The target is Cofilin-1-like, from Eupercaria: MTSGVKCTDQVKDICKEMRVVKSDADQQKRIRLVLFKIEDSCIDVSRCVCEEELVKDGKDGFSCFQEMMVEGECCYILYDCHFDTKECRNKEELVFLTWCSDGASIKNKMCYAASKDAIKKCVGSIKHNLEMTEKVDCVNRAMFAEKLGKGIISLEGVSC

The starting nanobody, numbered sequentially along its chain, is: EVQLVESGGGTVQPGGSLRLSCEVSGTKILILSRGWDRQAPGKQRELVATIYLDGTITYADSVKGRFAISRDKDKNTVYLEMNNLKPEDTAVYYCDVFVYLFGLGETGDSWGQGTQVTVSS

Here is the predicted structure of the unmutated complex.
């Protein structure tokens, strides 16, 4: 099902940017989360959060990710998730989440479901594509880590 | 690269009004927030008002109810309506932006050159 909703150029640009790790860039100024909303028949960037902002607010990528899933709302989230496994340290993988709260209007739920393929084309092929309607499945790091894969021992620097 | 052009400053009597505007332009950037800072003589720069990408607005306590920030979605322009101006509002007002720079892969702040607002009888 397609809605005719299109991604703005800024959505295309930020999705492309998020796929590339620039090791020589200041990591404190690197974007960790992007929130997308549908406005006026377009998917557009609603929020970007960099590492420095997370630190300033006393948060990490996971806690910010949890806050973006607001009851009664729909959105898409692209999250540069940092974690360790027993075999590999310092992994960074993109997570694309379609959030459609059970409390959101039927119109919004249908619009976001129908528009998902448009933004997934901008995001590209990534390992982690999630759909959620309730926060219960990611209330803590261990539960979220299970959705990403087995063998994860820490999420955002916190043991799980 | 970001370019910021401020206008609308001037001298006004206490209780008066001014409207500041700032045109924001640039390529290979994503503007995350737009706002106004001010710096009075001998004082530290203070944040006055900010409008974020999602439309959320914040104000400094000292200007709440008197100043209103807005933006023109069709033009990259941000405005500050300043009403009931007081002598303590006298300052250089700077347009500021928080941006993501695609070329560098980093966020950053950029400020204009400022516009003088003077409130005196």
């Amino acid at each position: 099902m397609t809605s005719g909703v299109k991604c703005t150029d800024q959505v295309k640009d930020i999705c492309k940017e998020m796929r590339v790790v620039k090791s020589d860039a200041d990591q404190q100024k690197r974007i960790r989360l992007v929130l997308f909303k549908i406005e006026d028949s377009c998917i557009d960037v609603s929020r970007c959060v960099c590492e420095e902002e997370l630190v300033k607010d006393g948060k990490d990528g996971f806690s910010c990710f949890q806050e973006m899933m607001v009851e009664g709302e729909c959105c898409y989230i692209l999250y540069d998730c940092h974690f360790d496994t027993k075999e590999c340290r310092n992994k960074e993988e993109l997570v694309f989440l379609t959030w459609c709260s059970d409390g959101a209007s039927i119109k919004n739920k249908m619009c976001y479901a129908a528009s998902k393929d448009a933004i997934k084309k901008c995001v590209g092929s990534i390992k982690h594509n999630l759909e959620m309607t309730e926060k219960v499945d990611c209330v803590n790091r261990a539960m979220f880590a299970e959705k990403l894969g087995k063998g994860i021992i820490s999420l955002e620097g916190v043991s799980c | 690269e970001v370019q910021l052009v401020e206008s609308g400053g001037g001298t006004v009597q206490p209780g008066g009004s001014l409207r500041l505007s700032c045109e924001v332009s640039g390529t290979k950037i994503l503007i995350l927030s737009r706002g106004w800072d001010r710096q009075a003589p001998g004082k530290q720069r203070e944040l006055v008002a900010t409008i974020y990408l999602d439309g959320t607005i914040t104000y400094a306590d000292s200007v709440k109810g008197r100043f209103a920030i807005s933006r023109d979605k069709d033009k990259n322009t941000v405005y500050l309506e300043m009403n009931n101006l007081k002598p303590e509002d006298t300052a250089v007002y700077y347009c500021d932006v928080f941006v993501y720079l695609f070329g560098l892969g980093e966020t950053g702040d950029s400020w204009g050159q400022g516009t003088q607002v003077t409130v005196s009888s």

Every structure and outcome here is a computer's prediction of the interface, not a laboratory measurement.

## Round 1: positions 30 and 54

Leu30Trp + Asp54Glu is computed to be strongly unfavorable. In the starting binder, Leu30 in CDR1 rests against the target's helical Gln10, while Asp54 in CDR2 forms a backbone-to-backbone hydrogen bond with Ser46 on a target strand. The variant has no reliable placement, so its contacts cannot be read. Tryptophan may be too bulky here, but either change could be responsible. The starting sequence remains the working design.

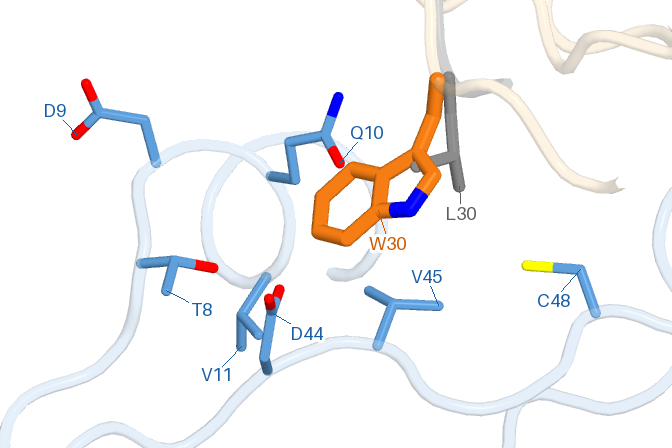
Leu30Trp near target Gln10, Val45 and Cys48, with the variant overlaid on the earlier pose, the old side chain gray, the new one orange and target residues blue. Dashes in these pictures mark polar contacts in a single prediction; the text counts only contacts that most of the models share.

## Round 2: positions 29, 30 and 100

The prediction for Ile29Leu + Leu30Phe + Tyr100Arg is also strongly unfavorable. Binder residues 29 and 30 originally meet target Gln10, the former through a backbone hydrogen bond. In CDR3, Tyr100 lies against target Ile14, Glu17 and Ile31 and hydrogen-bonds to Glu17. Arginine could in principle pair with that glutamate, but it would replace a ring beside greasy isoleucines with a flexible, charged chain. With no trustworthy pose, this remains a guess, and the changes are dropped.

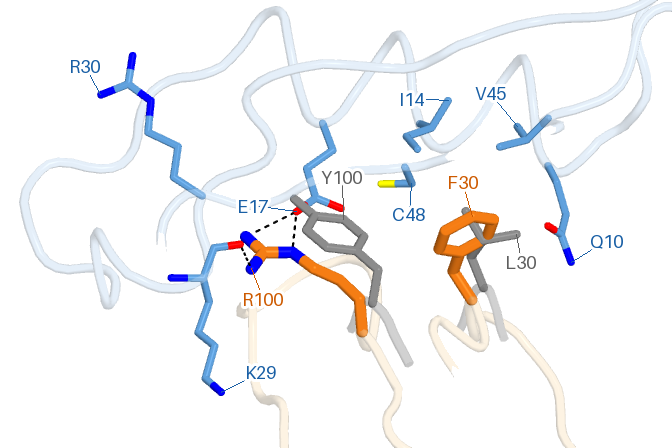
Tyr100Arg and Leu30Phe, with target residues including Gln10, Ile14, Glu17 and Val45.

## Round 3: positions 29 and 106

Ile29Met + Glu106His comes out as neutral. Met29 only grazes target Gln10, and His106 gives up the glutamate's contacts with target Ala25, Asp26 and Lys29. Binder Phe102 and Thr107 also lose backbone hydrogen bonds. In exchange, binder Lys28 forms a salt bridge with target Asp13, and Leu30 reaches target Val45 and Cys48. Gains in CDR1 plausibly offset losses in CDR3, and the working design stays as it is.

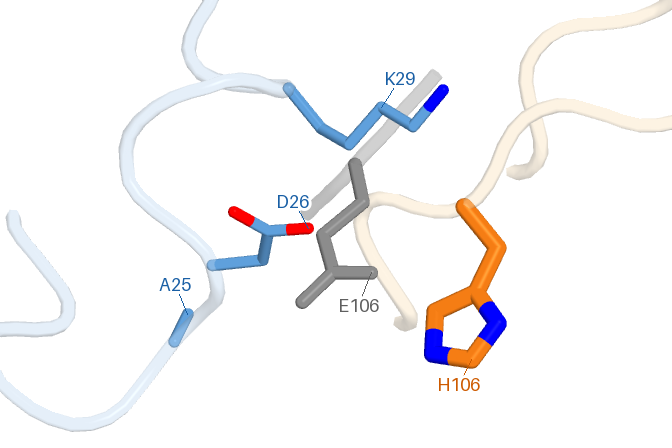
Glu106His beside target Ala25, Asp26 and Lys29.

## Round 4: positions 28 and 98

Lys28His + Phe98Arg is computed to be favorable. Binder Lys28 had no lasting contact, and histidine merely brushes target Asp13. Phe98, in CDR3, lay against target Glu53. Arginine would seem to suit that acidic neighbor, yet it is modelled near the target's like-charged Lys29, so the changed residues' contacts do not explain the gain.

Elsewhere, binder Leu30 picks up target Cys48, Leu53 trades target Val45 for Arg47, and the Gly103 backbone bonds to target Glu17. Binder Tyr100 leaves target Ile14, and Phe102 loses its bond to target Lys22. Both changes enter the working design.

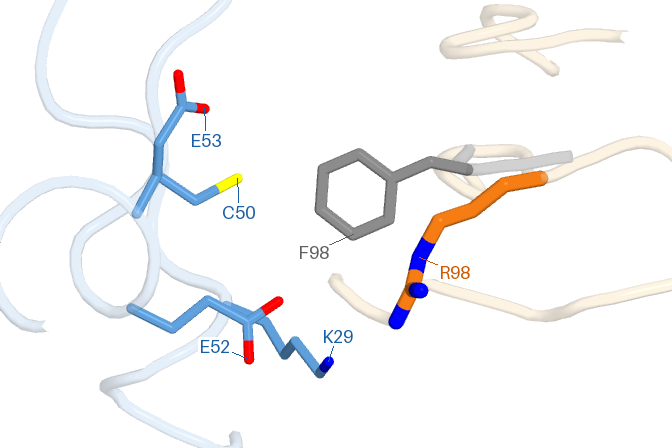
Phe98Arg with target Lys29, Cys50, Glu52 and Glu53.

## Round 5: positions 28 and 29

With His28Lys + Ile29Leu, the computed result is essentially unchanged. The restored lysine forms a salt bridge with target Asp13, while Leu29 replaces a backbone hydrogen bond to target Gln10 with a glancing contact. These effects may cancel, or both may matter little. The result hints that Arg98 contributes more than His28 to the previous gain, although neither is tested alone. The working design keeps His28 and Ile29.

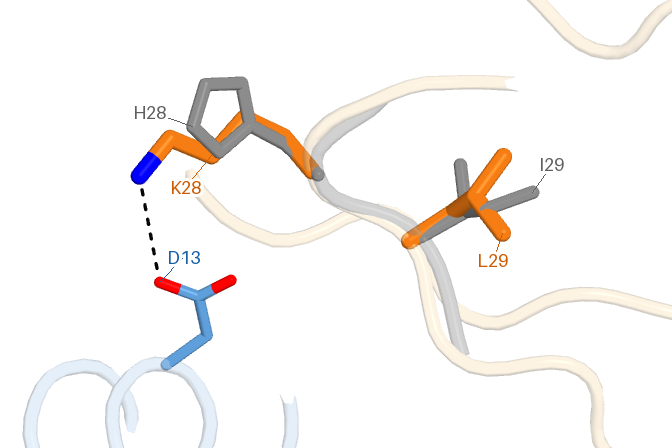
His28Lys and Ile29Leu, with target Asp13.

## Round 6: positions 102 and 105

Phe102Leu + Gly105Thr is likewise predicted to be neutral. Leucine covers the same helical residues as phenylalanine, target Asp13, Ile14 and Glu17, suggesting that a sizeable hydrophobic group is enough at binder position 102. Where Gly105 hardly met the target, threonine hydrogen-bonds to Glu17 and nestles against Ala25 and Lys29. Binder Gly103, however, loses its backbone bond to target Lys22. The added contacts bring no net benefit, and neither change is kept.

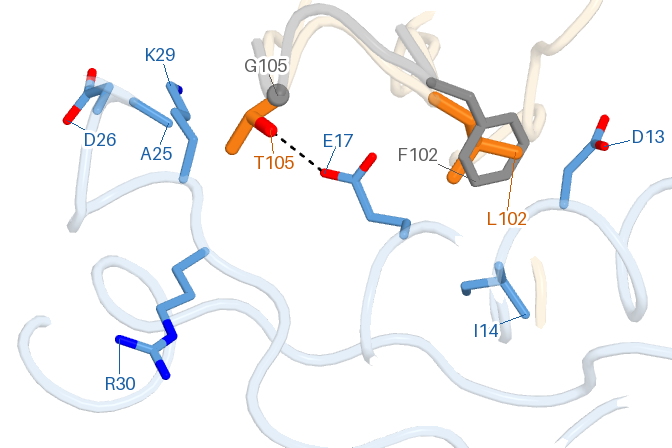
Phe102Leu and Gly105Thr, with target residues including Asp13, Ile14, Glu17, Ala25 and Lys29.

## Round 7: positions 54 and 100

Asp54Gly + Tyr100His is computed to be unfavorable by a wide margin. Locally, little looks amiss. Gly54 makes a backbone hydrogen bond with target Ser46, which Asp54 only skims in the working design, and His100 retains tyrosine's contacts with target Glu17 and Ile31.

The losses appear further along CDR3, where Gly103 lets go of target Glu17 and Thr107 of target Lys29. A smaller, more polar ring may support this loop less well, or glycine may loosen CDR2. The pair is discarded.

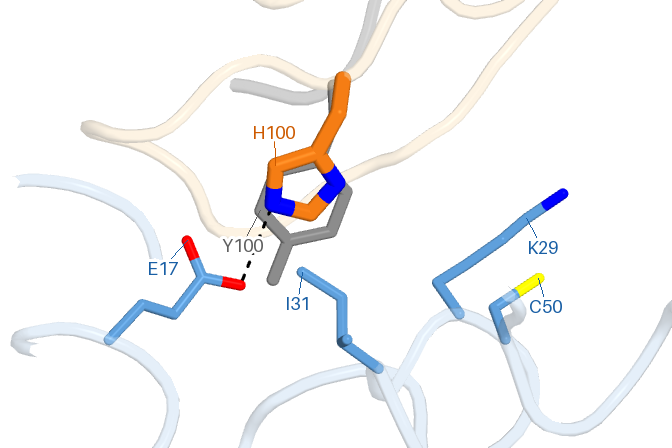
Tyr100His among target Glu17, Lys29, Ile31 and Cys50.

## Round 8: positions 28, 100 and 104

For His28Val + Tyr100Ser + Leu104Asn, the computed effect is sharply unfavorable. Val28 loses histidine's light contact with target Asp13, while Asn104 settles against target Ala25 where leucine had grazed Lys22. Ser100 lacks tyrosine's hydrogen bond to target Glu17 and scarcely reaches Ile14 and Ile31.

The binder shifts, and its Leu30 and Phe102 come away from target Cys48 and Ile14, respectively. A new salt bridge from binder Arg98 to target Glu53 does not rescue it. Removing the tyrosine ring is a likely cause, though not an isolated one, and the working design stands.

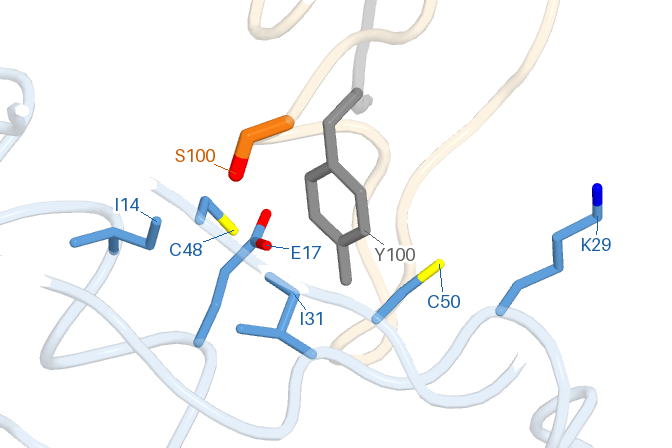
Tyr100Ser, with target residues including Ile14, Glu17 and Ile31.

## Round 9: positions 30 and 107

Leu30Thr + Thr107Tyr proves strongly unfavorable in the calculation. In the working design, Leu30 spans target Gln10, Val45 and Cys48, and Thr107 both touches and hydrogen-bonds to target Lys29. The variant cannot be placed with any certainty. Threonine may be too short and polar to replace the leucine, and tyrosine may crowd a close approach to Lys29. Neither is adopted.

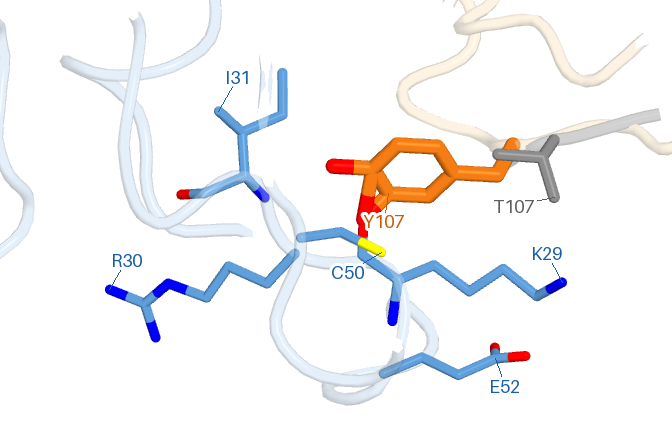
Thr107Tyr beside target Lys29, Arg30, Ile31, Cys50 and Glu52.

## Round 10: positions 100 and 101

Tyr100Asp + Leu101Pro is computed to be highly unfavorable. No dependable pose emerges, but the chemistry suggests reasons. Aspartate removes the ring that lies against target Ile31 and brings a negative charge toward target Glu17. Binder Leu101 has only marginal contact with Glu17, yet proline there would restrict the backbone and could reshape CDR3. The working design retains both original residues.

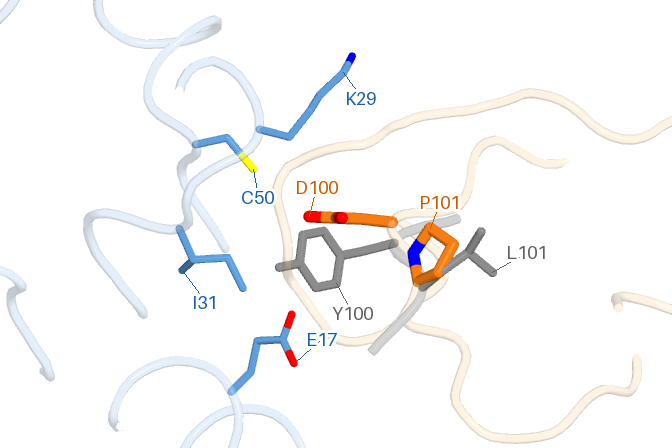
Tyr100Asp and Leu101Pro near target Glu17, Lys29, Ile31 and Cys50, with the variant overlaid on the earlier pose.

## Round 11: positions 98 and 103

The modelled effect of Arg98Ser + Gly103Asn is unfavorable. Serine removes the positive charge near target Lys29 but makes no stable contact of its own. Binder Gly103 used its backbone to bond with both Glu17 and Lys22 of the target, whereas asparagine keeps only the Lys22 bond. Glycine may allow a loop shape that other residues resist, and losing arginine may cost something too. Arg98 and Gly103 stay.

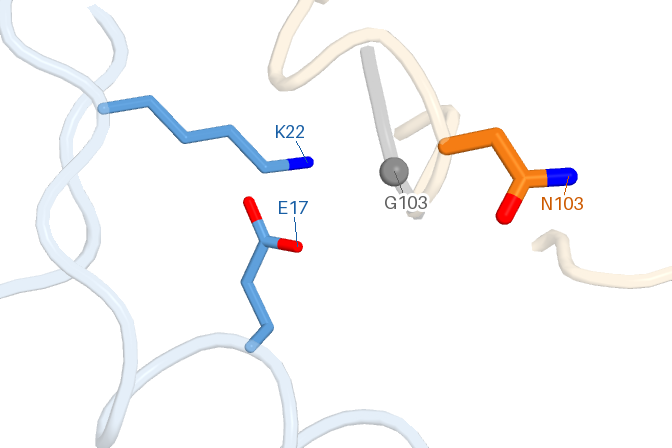
Gly103Asn with target Glu17 and Lys22.

## Round 12: positions 53 and 105

Leu53Glu + Gly105Asn gives a strongly unfavorable prediction. Binder Leu53 had rested on the target strand at Ser46 and Arg47, while Gly105 made only faint contact with target Glu17 and Lys29. Despite the nearby arginine, the glutamate variant finds no convincing pose. Since threonine was tolerated at 105, suspicion falls more on putting a charge in place of the leucine, though asparagine may also fit poorly. Both changes are set aside.

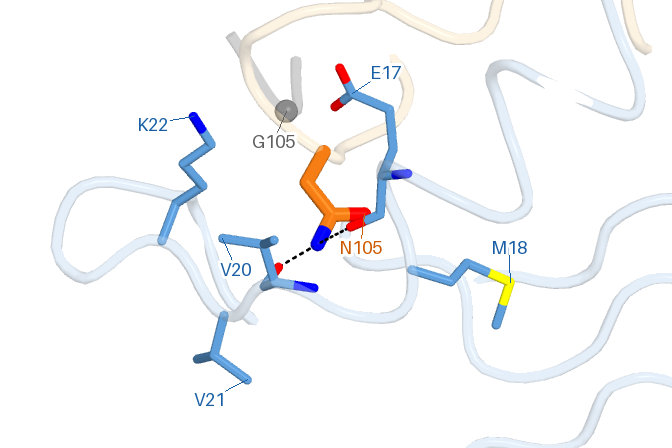
Gly105Asn near target Glu17, Met18, Val20, Val21 and Lys22.

## Round 13: positions 101 and 105

Leu101Ile + Gly105Ser is computed to make little difference. Ile101 loses leucine's slight contact with target Glu17, Ser105 gains a hydrogen bond to that glutamate, and binder Tyr100 reaches target Cys50. As with threonine, a small hydroxyl side chain seems to fit at 105 without clear benefit, perhaps because an exposed hydrogen bond largely replaces one to water. The working design is unchanged.

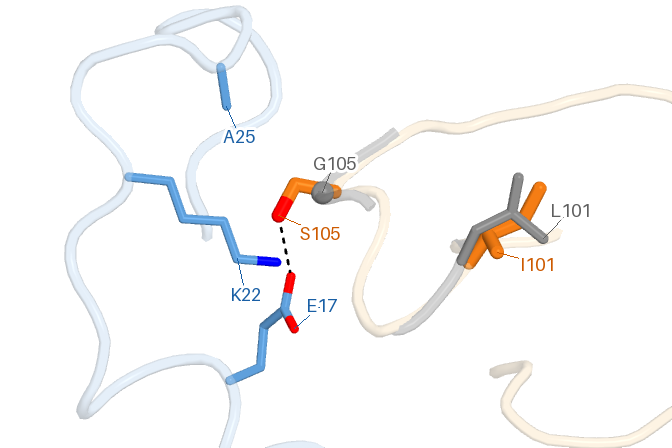
Gly105Ser and Leu101Ile, with target Glu17, Lys22 and Ala25.

## Round 14: positions 30 and 103

A large unfavorable effect is computed for Leu30Tyr + Gly103Trp. The variant's position on the target is too uncertain to yield contacts. Tyrosine may not fit where leucine sits among target Gln10, Val45 and Cys48, and tryptophan adds great bulk where the glycine backbone approaches target Glu17 and Lys22. Both ideas agree with earlier rounds, and neither change is retained.

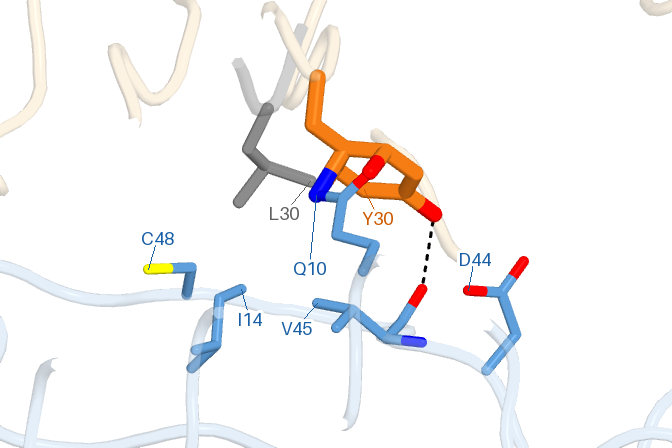
Leu30Tyr among target Gln10, Ile14, Asp44, Val45 and Cys48.

## Round 15: positions 28, 106 and 109

His28Lys + Glu106Leu + Asp109His is computed to be favorable. Glu106 had no persistent contact in the working design, but leucine lies against Lys22, Ala25, Lys29 and Arg30 of the target. Lysine and arginine have long hydrocarbon stems, which can offer a leucine nonpolar surface even in a charged region. Binder Lys28 loses histidine's touch on target Asp13, and His109 just reaches target Lys29, where aspartate made no regular contact.

The pose shifts. Binder Tyr100 regains target Ile14, Phe102 meets target Gln10, and Leu53 trades target Arg47 for Val45, while Leu30 leaves target Gln10 and Cys48. Leu106 is the most plausible contributor, but no variant isolates it. All three changes are carried forward.

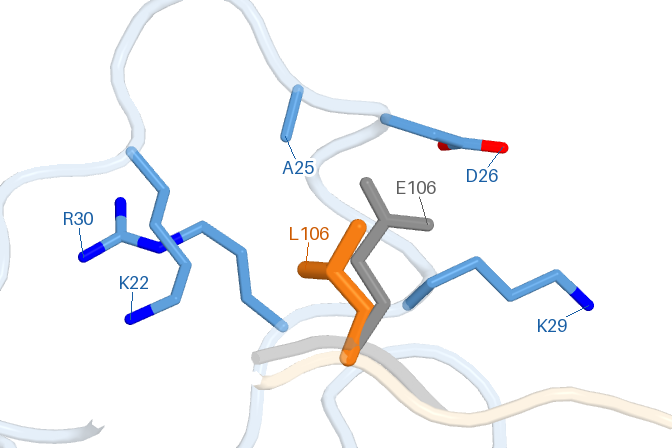
Glu106Leu with target Lys22, Ala25, Asp26, Lys29 and Arg30, the old binder overlaid on the new pose.

## What the predictions favor

The best design overall carries Phe98Arg + Glu106Leu + Asp109His, with position 28 back to lysine. It is computed to be far more favorable than the start, with moderate confidence in its interface.

Its sequence is: EVQLVESGGGTVQPGGSLRLSCEVSGTKILILSRGWDRQAPGKQRELVATIYLDGTITYADSVKGRFAISRDKDKNTVYLEMNNLKPEDTAVYYCDVRVYLFGLGLTGHSWGQGTQVTVSS

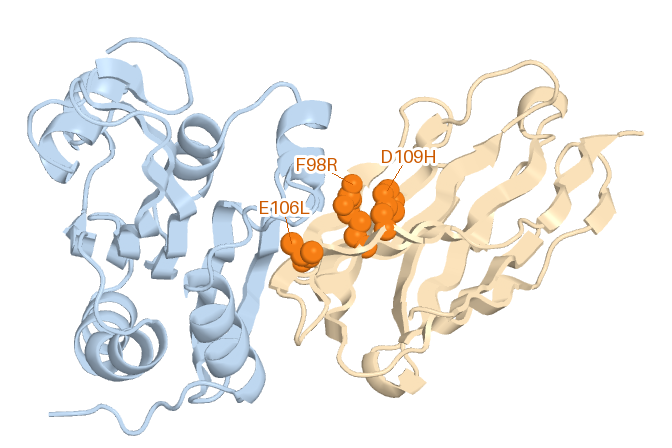
The final complex, with the target pale blue, the binder pale orange and side chains that differ from the start as orange spheres.

The predictions favor a binder whose CDR3 carries most of the interface. Tyr100 covers target Ile14 and Ile31 while hydrogen-bonding to Glu17. Position 102 suits phenylalanine or leucine against the target helix around Asp13 and Ile14, and leucine at 106 suits the loop surface formed by target Lys22 and Ala25 together with Lys29 and Arg30. Arg98 forms a salt bridge with target Glu53 in the final pose. Gly103 and Thr107 supply backbone hydrogen bonds to target Glu17 and Lys29, respectively.

On the target's strands, the models favor binder leucines at 30 and 53 against Val45 and at 32 against Cys48, with the Asp54 backbone bonded to Ser46.

Positions 28, 29, 101 and 105 appear to accept modest changes, though extra polar contacts at 28 and 105 bring no clear predicted gain. The predictions argue against replacing Tyr100 or Leu30, adding a side chain at 103, placing a negative charge at 53 or putting a large ring at 107, bearing in mind that each of these was tested only alongside other changes.